Binder edits against a DUF1508 domain-containing protein

The target is a DUF1508 domain-containing protein from a Deltaproteobacteria bacterium.

Target sequence: MKVMKTNMEDRSRYRITDSHRNQTFVGELRKDRDTYAWTWKGHIDFTDGHNFEFASQRSFVTAVEAEDYLRRFACARIDNRLSTMQPNRL

Starting binder: MKKKKEVEFEDEELLKEVKAIFNFSFDAQFKSAQRQLGKKLKLRFFADKPKVYLDGDEISFKREAEIYNENGELLAIFSSTITLLDDN

Predicted structure:
Amino acid sequence: MKVMKTNMEDRSRYRITDSHRNQTFVGELRKDRDTYAWTWKGHIDFTDGHNFEFASQRSFVTAVEAEDYLRRFACARIDNRLSTMQPNRL
Amino acid sequence: MKKKKEVEFEDEELLKEVKAIFNFSFDAQFKSAQRQLGKKLKLRFFADKPKVYLDGDEISFKREAEIYNENGELLAIFSSTITLLDDN
Repeated sequence: MKVMKTNMEDRSRYRITDSHRNQTFVGELRKDRDTYAWTWKGHIDFTDGHNFEFASQRSFVTAVEAEDYLRRFACARIDNRLSTMQPNRL
Repeated sequence: MKKKKEVEFEDEELLKEVKAIFNFSFDAQFKSAQRQLGKKLKLRFFADKPKVYLDGDEISFKREAEIYNENGELLAIFSSTITLLDDN
């Protein structure tokens, strides 16, 4: 049949770089070649110089789902550290 | 100093897939922002297609979107970058 390399679900690795409340986070998403499940790892670079490394605690069925959870995790960790941040900034 | 160069990108099928990932991610963040502020917002992408960059052998895609309130005031610019890595 076919192994399609024309979409993101056919790729095995990609990295996202994004920001939340002026803090940068980076995540690498990886698909296991045997199970096809997605996991992620990454880090947050806080503007005060602190670095926080993380990895997923479960696997995900799709890359889109994995990225959504990665983003939620990173944003929640940033929110937790920056408890006095400006509440109306997105 | 980063040496990213914006390039023309010709794999339209990959662009469509990357665009779909951006759309999902921005939509999720947009809905979260509406919940946090308790009001309806508007989201507008800067461009129809993501911008594409090369940094050595790494291909990156960048997309930005503006978030407005009901009065048309710009509240934020969301920016996200996806970098394709080698399969291994």

Nothing here was measured in a laboratory: the structures and the effects on binding are all computational predictions.

Trial 1. Do L to E at position 37 and L to Q at position 84, made together, favour binding or disfavour it? The reference is the starting binder. Its L37, on the first helix, packs against the target's L90; its L84, on the last strand, packs against the target's M8 and R11.

Result: Predicted to disfavour it, by a plain margin, so the reference stays. The model gives no trustworthy pose, so new contacts can't be read. Both edits put polar groups where greasy ones sat, which probably costs hydrophobic packing, but the pair can't be split.

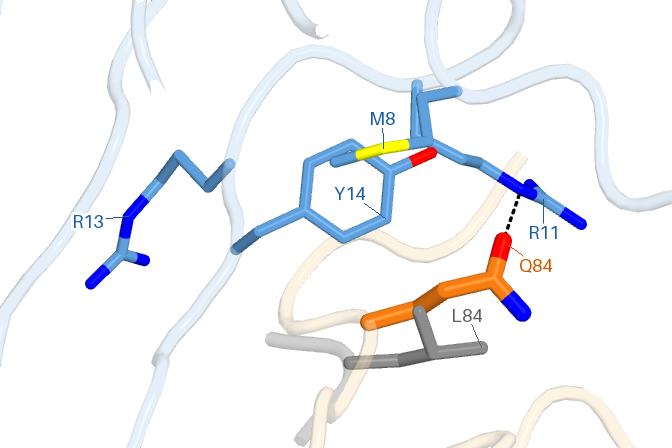
L84Q in close-up, with the old side chain gray, the new one orange and the target's M8, R11, R13 and Y14 blue. Each close-up shows one of several predicted models, with close polar atoms joined by dashes; a bond that most other predictions lack is treated as absent in the text.

Trial 2. Rank E to D at position 13 against the reference: which binds the target more strongly? E13 lies on the binder's first helix and only grazes the target's T6.

Result: Neither; the two are predicted to be equivalent, and the reference stays. D13 keeps the negative charge on a shorter side chain and has no lasting contact with the target. Elsewhere, the backbone of the binder's L85 gains an H-bond to the target's R11. With so little contact at position 13 before or after, a flat result is unsurprising.

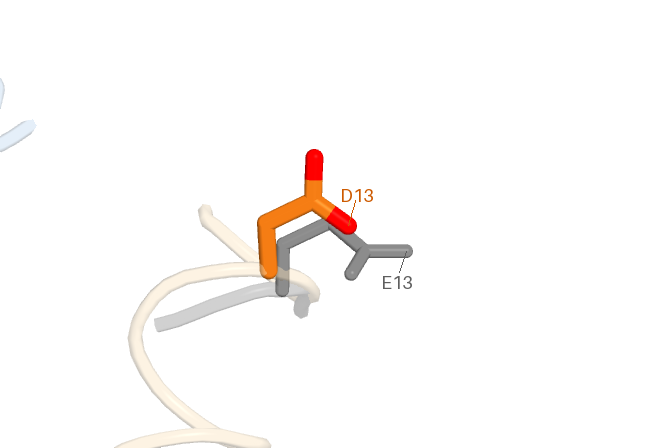
E13D in close-up, the old binder laid onto the new pose, with no target residue close enough to be drawn.

Trial 3. What does E to I at position 58 do to the strength of the complex? E58, on the binder's third strand, forms a salt bridge with the target's R15.

Result: Nothing notable is predicted, and E58 stays in the reference. I58 can't pair with a positive charge and finds no steady partner on the target. The salt bridge therefore seems to add little to the predicted binding, perhaps because freeing two charges from water offsets much of what their pairing gains.

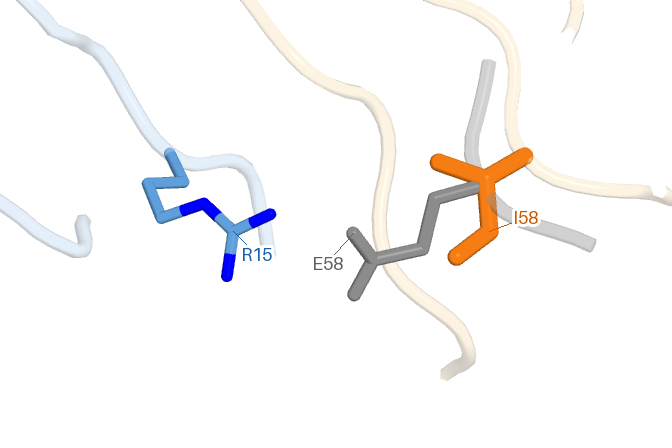
E58I in close-up, with the target's R15.

Trial 4. Does the binder bind the target better with S to R at position 79? S79 is on the last strand, lightly touching the target's D18 and S19.

Result: No, about the same by prediction, and S79 is kept. R79 still touches only lightly, now reaching T17 as well as D18 and S19, while the neighbouring S80 gains an H-bond to the target's R71. A positive charge near D18 should be welcome, but R79 makes no firm contact with it, which may be why little changes.

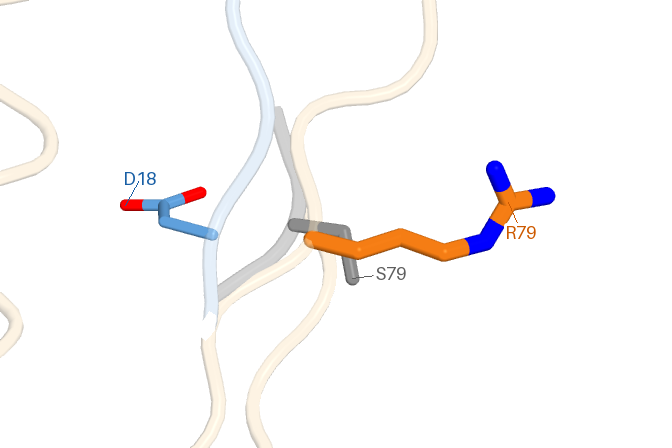
S79R in close-up, with the target's D18.

Trial 5. Do E to N at position 13 and L to A at position 84, made together, favour binding or disfavour it? E13 grazes the target's T6, and L84 packs against M8 and R11.

Result: Neither, according to the prediction; the reference is unchanged. N13 has no steady contact. A84 packs against the target's R11 and Y14, though no longer against M8. A small nonpolar side chain seems to be enough at position 84, at least alongside N13.

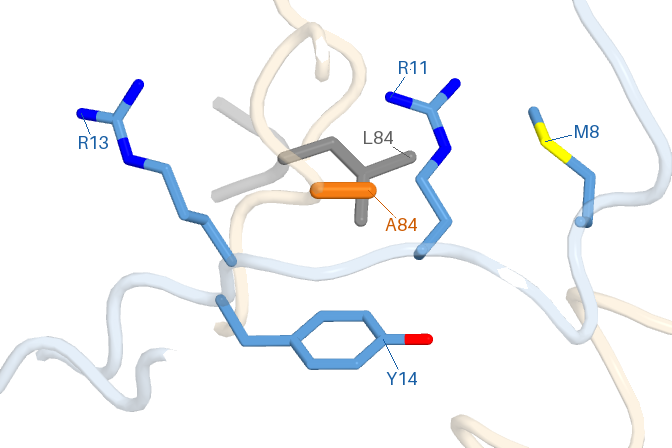
L84A in close-up, with the target's M8, R11, R13 and Y14.

Trial 6. Rank the pair E to I at position 17 and L to V at position 85 against the reference: which binds more strongly? E17, on the first helix, packs against the target's M8. L85, in the closing loop, packs against R13, Y14, R15 and E28, and its backbone H-bonds with the backbone of R13.

Result: The reference is predicted to bind more strongly, by a plain margin, and it stands. No reliable pose comes out for the pair. Valine is shorter than leucine and may fill the site at 85 less well, but E17I could equally be to blame.

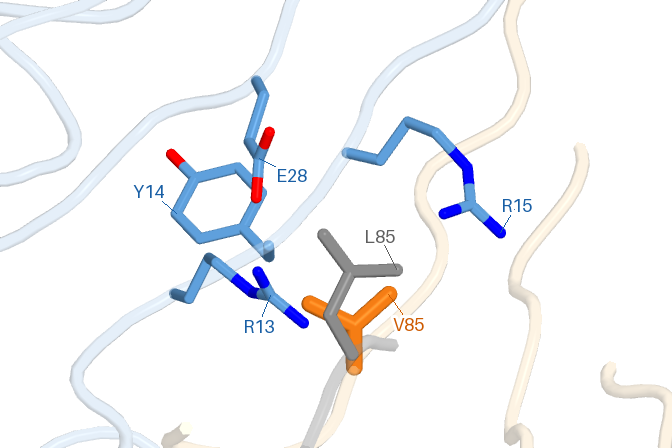
L85V in close-up, with the target's R13, Y14, R15 and E28.

Trial 7. What do E to L at position 17 and Q to F at position 29 do together to the strength of the complex? Both sit on the first helix, E17 against the target's M8 and Q29 against its R71.

Result: They are predicted to weaken it plainly, so both old residues stay. The pose is too uncertain to show contacts. Two polar side chains have become greasy, and F29 can't H-bond through its side chain as Q29 could, but which edit does the harm is unknown.

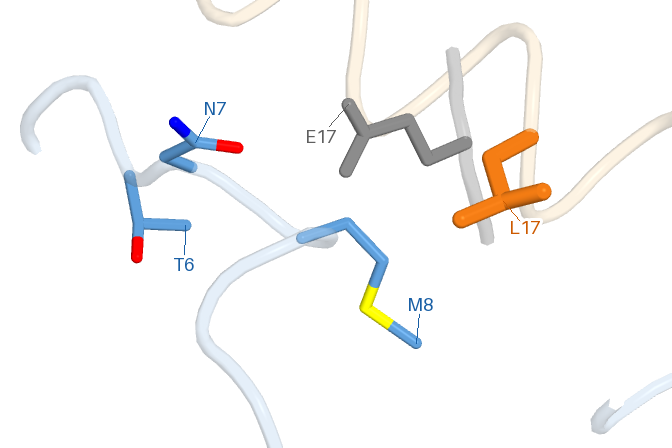
E17L in close-up, with the target's T6, N7 and M8.

Trial 8. Does the binder bind the target better with F to L at position 24 and F to W at position 78? F24, on the first helix, packs against the target's V64 and D68; F78, on the last strand, has no steady contact with the target.

Result: No, about the same in the prediction, and neither edit is carried forward. L24 keeps V64 but loses D68, and W78 still has no steady contact. Leucine is as nonpolar as phenylalanine, which may be what matters beside V64.

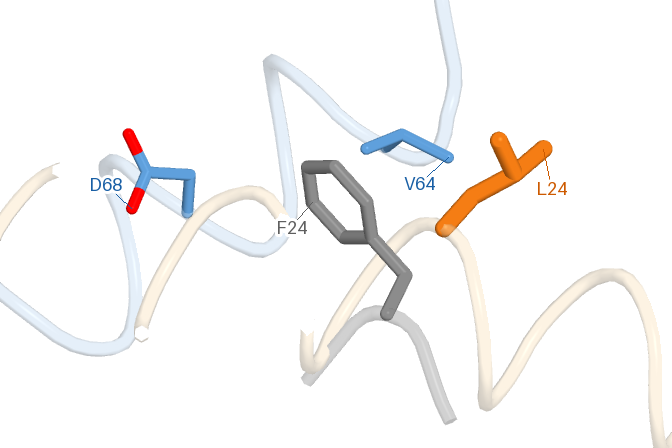
F24L in close-up, with the target's V64 and D68.

Trial 9. Does T to W at position 83 favour binding or disfavour it? T83, on the last strand, packs against the target's R15 and shares a backbone-to-backbone H-bond with it.

Result: Predicted to disfavour it, plainly; T83 remains. No dependable pose emerges. Tryptophan is far larger than threonine, and its bulk probably disturbs the close pairing here.

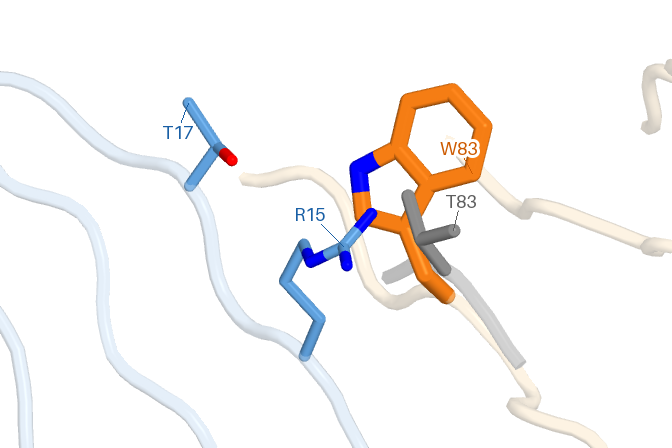
T83W in close-up, with the target's R15 and T17.

Trial 10. Rank L to Y at position 85 against the reference: which binds the target more strongly? L85 is the loop residue that packs against the target's R13, Y14, R15 and E28 while its backbone H-bonds with that of R13.

Result: The reference is predicted to be plainly stronger, and L85 stays. The model is unsure where the variant sits. Tyrosine is bulkier and carries a polar hydroxyl, so it may not fit where leucine does. This edit was made alone, so the loss belongs to it.

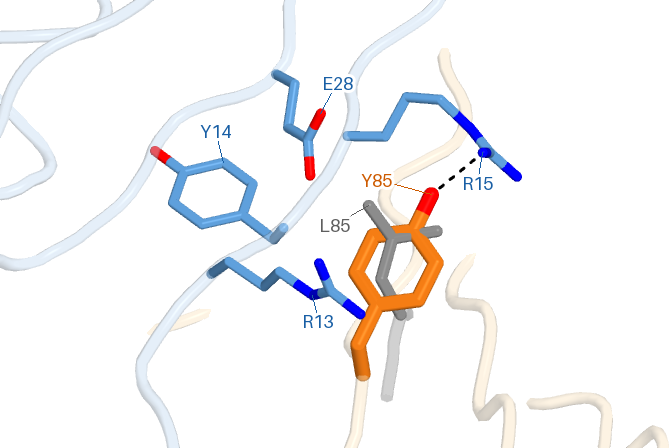
L85Y in close-up, with the target's R13, Y14, R15 and E28.

Trial 11. What does S to V at position 80 do to the strength of the complex? S80, on the last strand, lightly touches the target's T17, D18 and R71.

Result: It is predicted to strengthen it plainly, and V80 joins the reference. The valine still touches only lightly, at I16, T17 and D18. Further off, the binder's F9 now packs against the target's M4 and T6, and its L54 against M4. Valine is nonpolar and suits strands, which may help, though its own contacts hardly account for the gain.

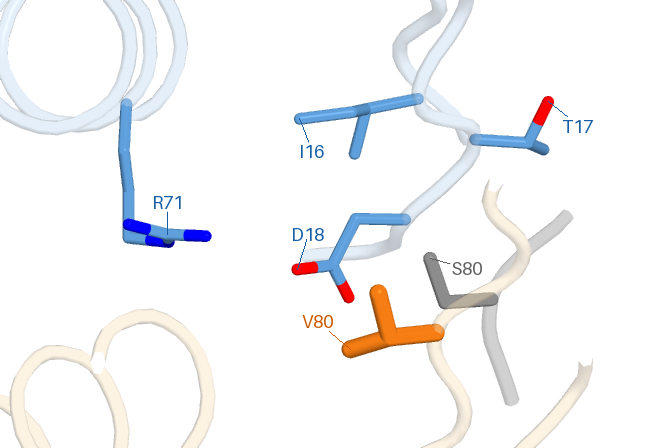
S80V in close-up, with the target's I16, T17, D18 and R71.

Trial 12. Does the binder bind the target better with Q to K at position 29 and Q to L at position 36? In the reference with V80, Q29 H-bonds to the target's D18, and Q36, further along the first helix, brushes H20 and R21.

Result: Yes, far better by prediction, and both edits enter the reference. K29 forms a salt bridge with D18 and H-bonds to the backbone of S19, despite a like charge nearby on R71. L36 packs against R21, N88, R89 and L90. A positive charge beside D18 and a greasy side chain beside L90 both make sense, but the shares can't be separated. F9 swaps its contacts with M4 and T6 for one with V3.

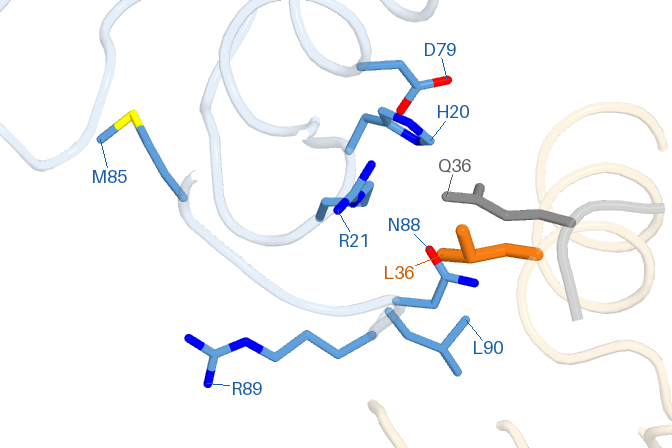
Q36L in close-up, with target residues including H20, R21, R89 and L90.

Trial 13. Do A to I at position 33 and L to E at position 37, made together, favour binding or disfavour it? Both are on the first helix near the target's L90, which A33 grazes and L37 packs against.

Result: Predicted to disfavour it strongly; the reference holds. Again no pose can be trusted. A charged glutamate is a poor partner for L90, and the larger isoleucine may also crowd the site, but the pair leaves the blame shared.

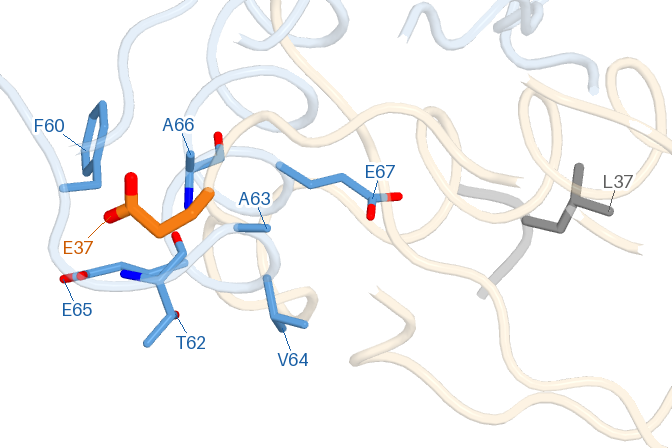
L37E in close-up, the variant laid onto the earlier design's pose, with target residues including F60, V64 and E67.

Trial 14. Rank the pair I to S at position 82 and L to I at position 84 against the reference: which binds more strongly? Both are on the last strand. I82 lightly touches the target's Y14, R15 and I16, and L84 packs against M8 and R11.

Result: The reference is predicted to be far stronger, and it stays. The variant's contacts can't be read with confidence. S82 gives up a greasy side chain for a small polar one, a likely cost, though L84I may contribute.

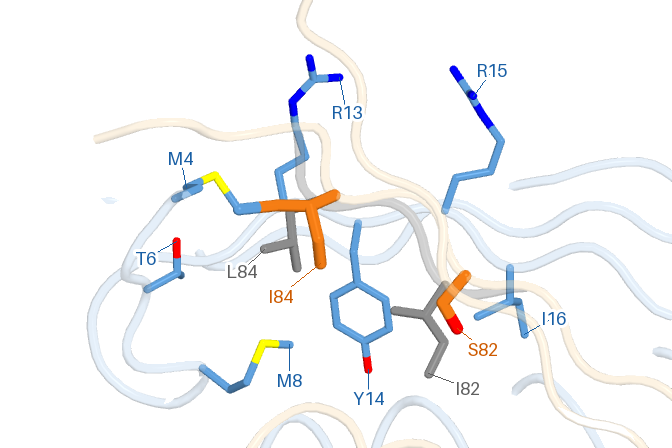
L84I and I82S in close-up, with target residues including M8, Y14, R15 and I16.

Trial 15. What do R to K at position 44 and S to K at position 79 do together to the strength of the complex? R44, on the first strand, has no steady contact with the target; S79, on the last, lightly touches T17, D18 and S19.

Result: They are predicted to strengthen it plainly, and both join the reference. K44 still has no steady contact, and K79 only grazes T17 and D18. A positive charge near D18 may help a little, but the contacts don't really explain the gain.

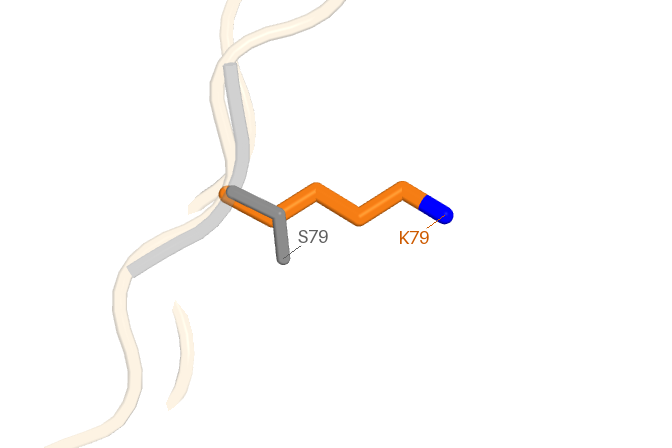
S79K in close-up, with no target residue close enough to be drawn.

Trial 16. Does the binder bind the target better with E to A at position 13 and S to T at position 25? Both are on the first helix. E13 has no steady contact in the current reference, while S25 H-bonds to the target's E67 and R71.

Result: No, about the same by prediction, so neither is adopted. A13 packs against M8. T25 keeps the H-bond to E67 and packs against R71. Threonine retains serine's hydroxyl, which probably explains why the swap is tolerated.

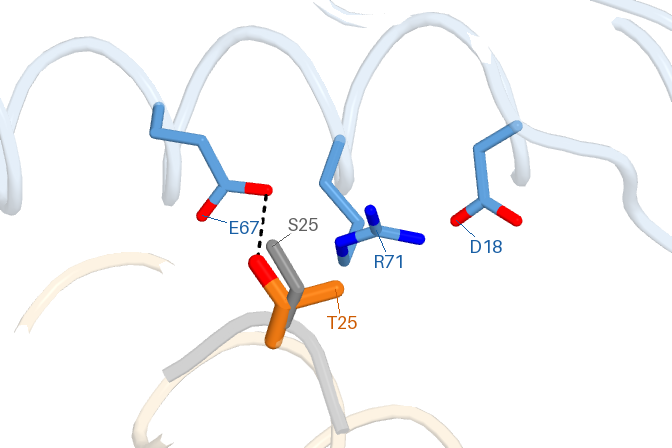
S25T in close-up, with the target's D18, E67 and R71.

Trial 17. Do I to R at position 21 and S to D at position 32, made together, favour binding or disfavour it? On the first helix, I21 packs against the target's Y14, and S32 grazes H20.

Result: Predicted to disfavour it strongly; both old residues stay. There is no pose to rely on. Charge replaces a greasy side chain at 21, probably at a cost, but S32D adds a charge too and can't be cleared.

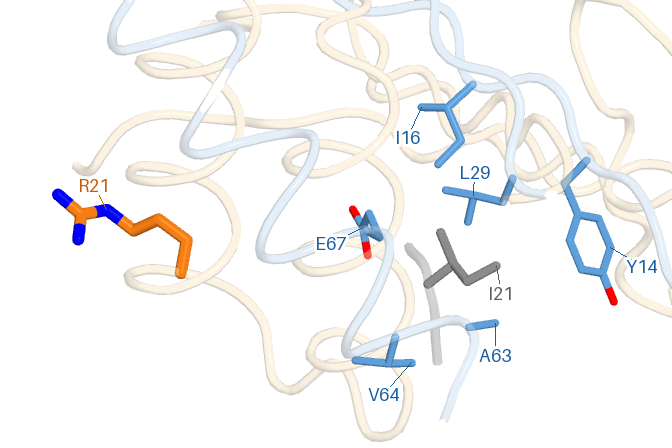
I21R in close-up, the variant laid onto the earlier design's pose, with target residues including Y14, V64 and E67.

Trial 18. Rank the pair E to A at position 13 and I to V at position 67 against the reference: which binds the target more strongly? E13 has no steady contact, and I67, on the third strand, only grazes the target's L90.

Result: Neither; they are predicted to be equivalent, and the reference is unchanged. A13 has no steady contact and V67 still grazes L90. Valine is a slightly smaller nonpolar stand-in for isoleucine, so little is lost.

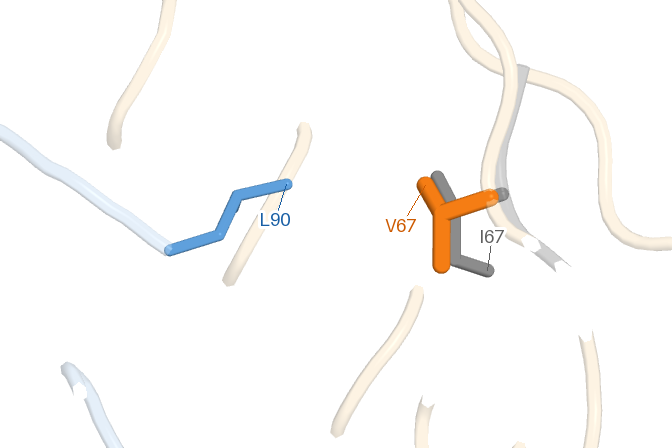
I67V in close-up, with the target's L90.

The best design overall is therefore the reference from trial 15, carrying K29, L36, K44, K79 and V80. It is predicted to bind far more strongly than the starting binder.

Final binder: MKKKKEVEFEDEELLKEVKAIFNFSFDAKFKSAQRLLGKKLKLKFFADKPKVYLDGDEISFKREAEIYNENGELLAIFKVTITLLDDN

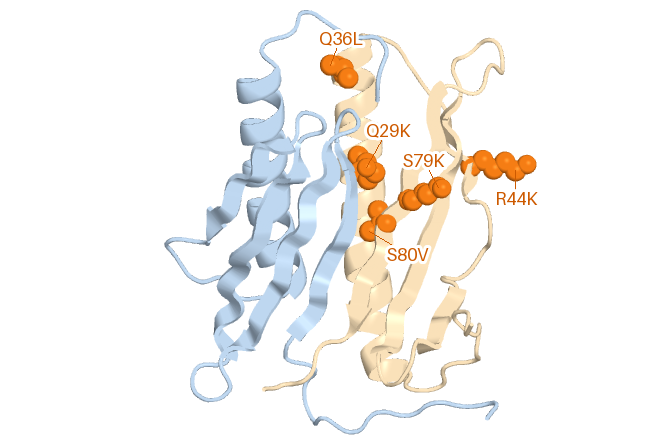
The whole final complex, target pale blue and binder pale orange, with the side chains that differ from the start as orange spheres.

What, then, does this target want from a binder? The predictions favour a first helix with a nonpolar face: I21 against the target's Y14, F24 against V64, and A33, L36 and L37 around L90. Leucine also serves at 24. Charge at 21 or 37 appears only in losing pairs, so it is best avoided, though never tested alone. Position 29 suits a lysine, which can pair with D18, and position 25 a small hydroxyl side chain, serine or threonine, near E67 and R71.

The last strand and the loop after it pair with the target through the backbones of T81, T83 and L85, which meet T17, R15 and R13. Here the predictions favour keeping T83 and L85, since tryptophan at 83 and tyrosine at 85 each lose on their own. Valine does well at 80. Position 82 probably wants a greasy side chain, and 84 accepts leucine or alanine; glutamine and isoleucine at 84 were seen only in losing pairs.

Other positions look forgiving. Position 13 tolerates several side chains, and the salt bridge from E58 to R15 seems dispensable. Greasy replacements at 17 lose both times, always with a partner edit, so caution is sensible there.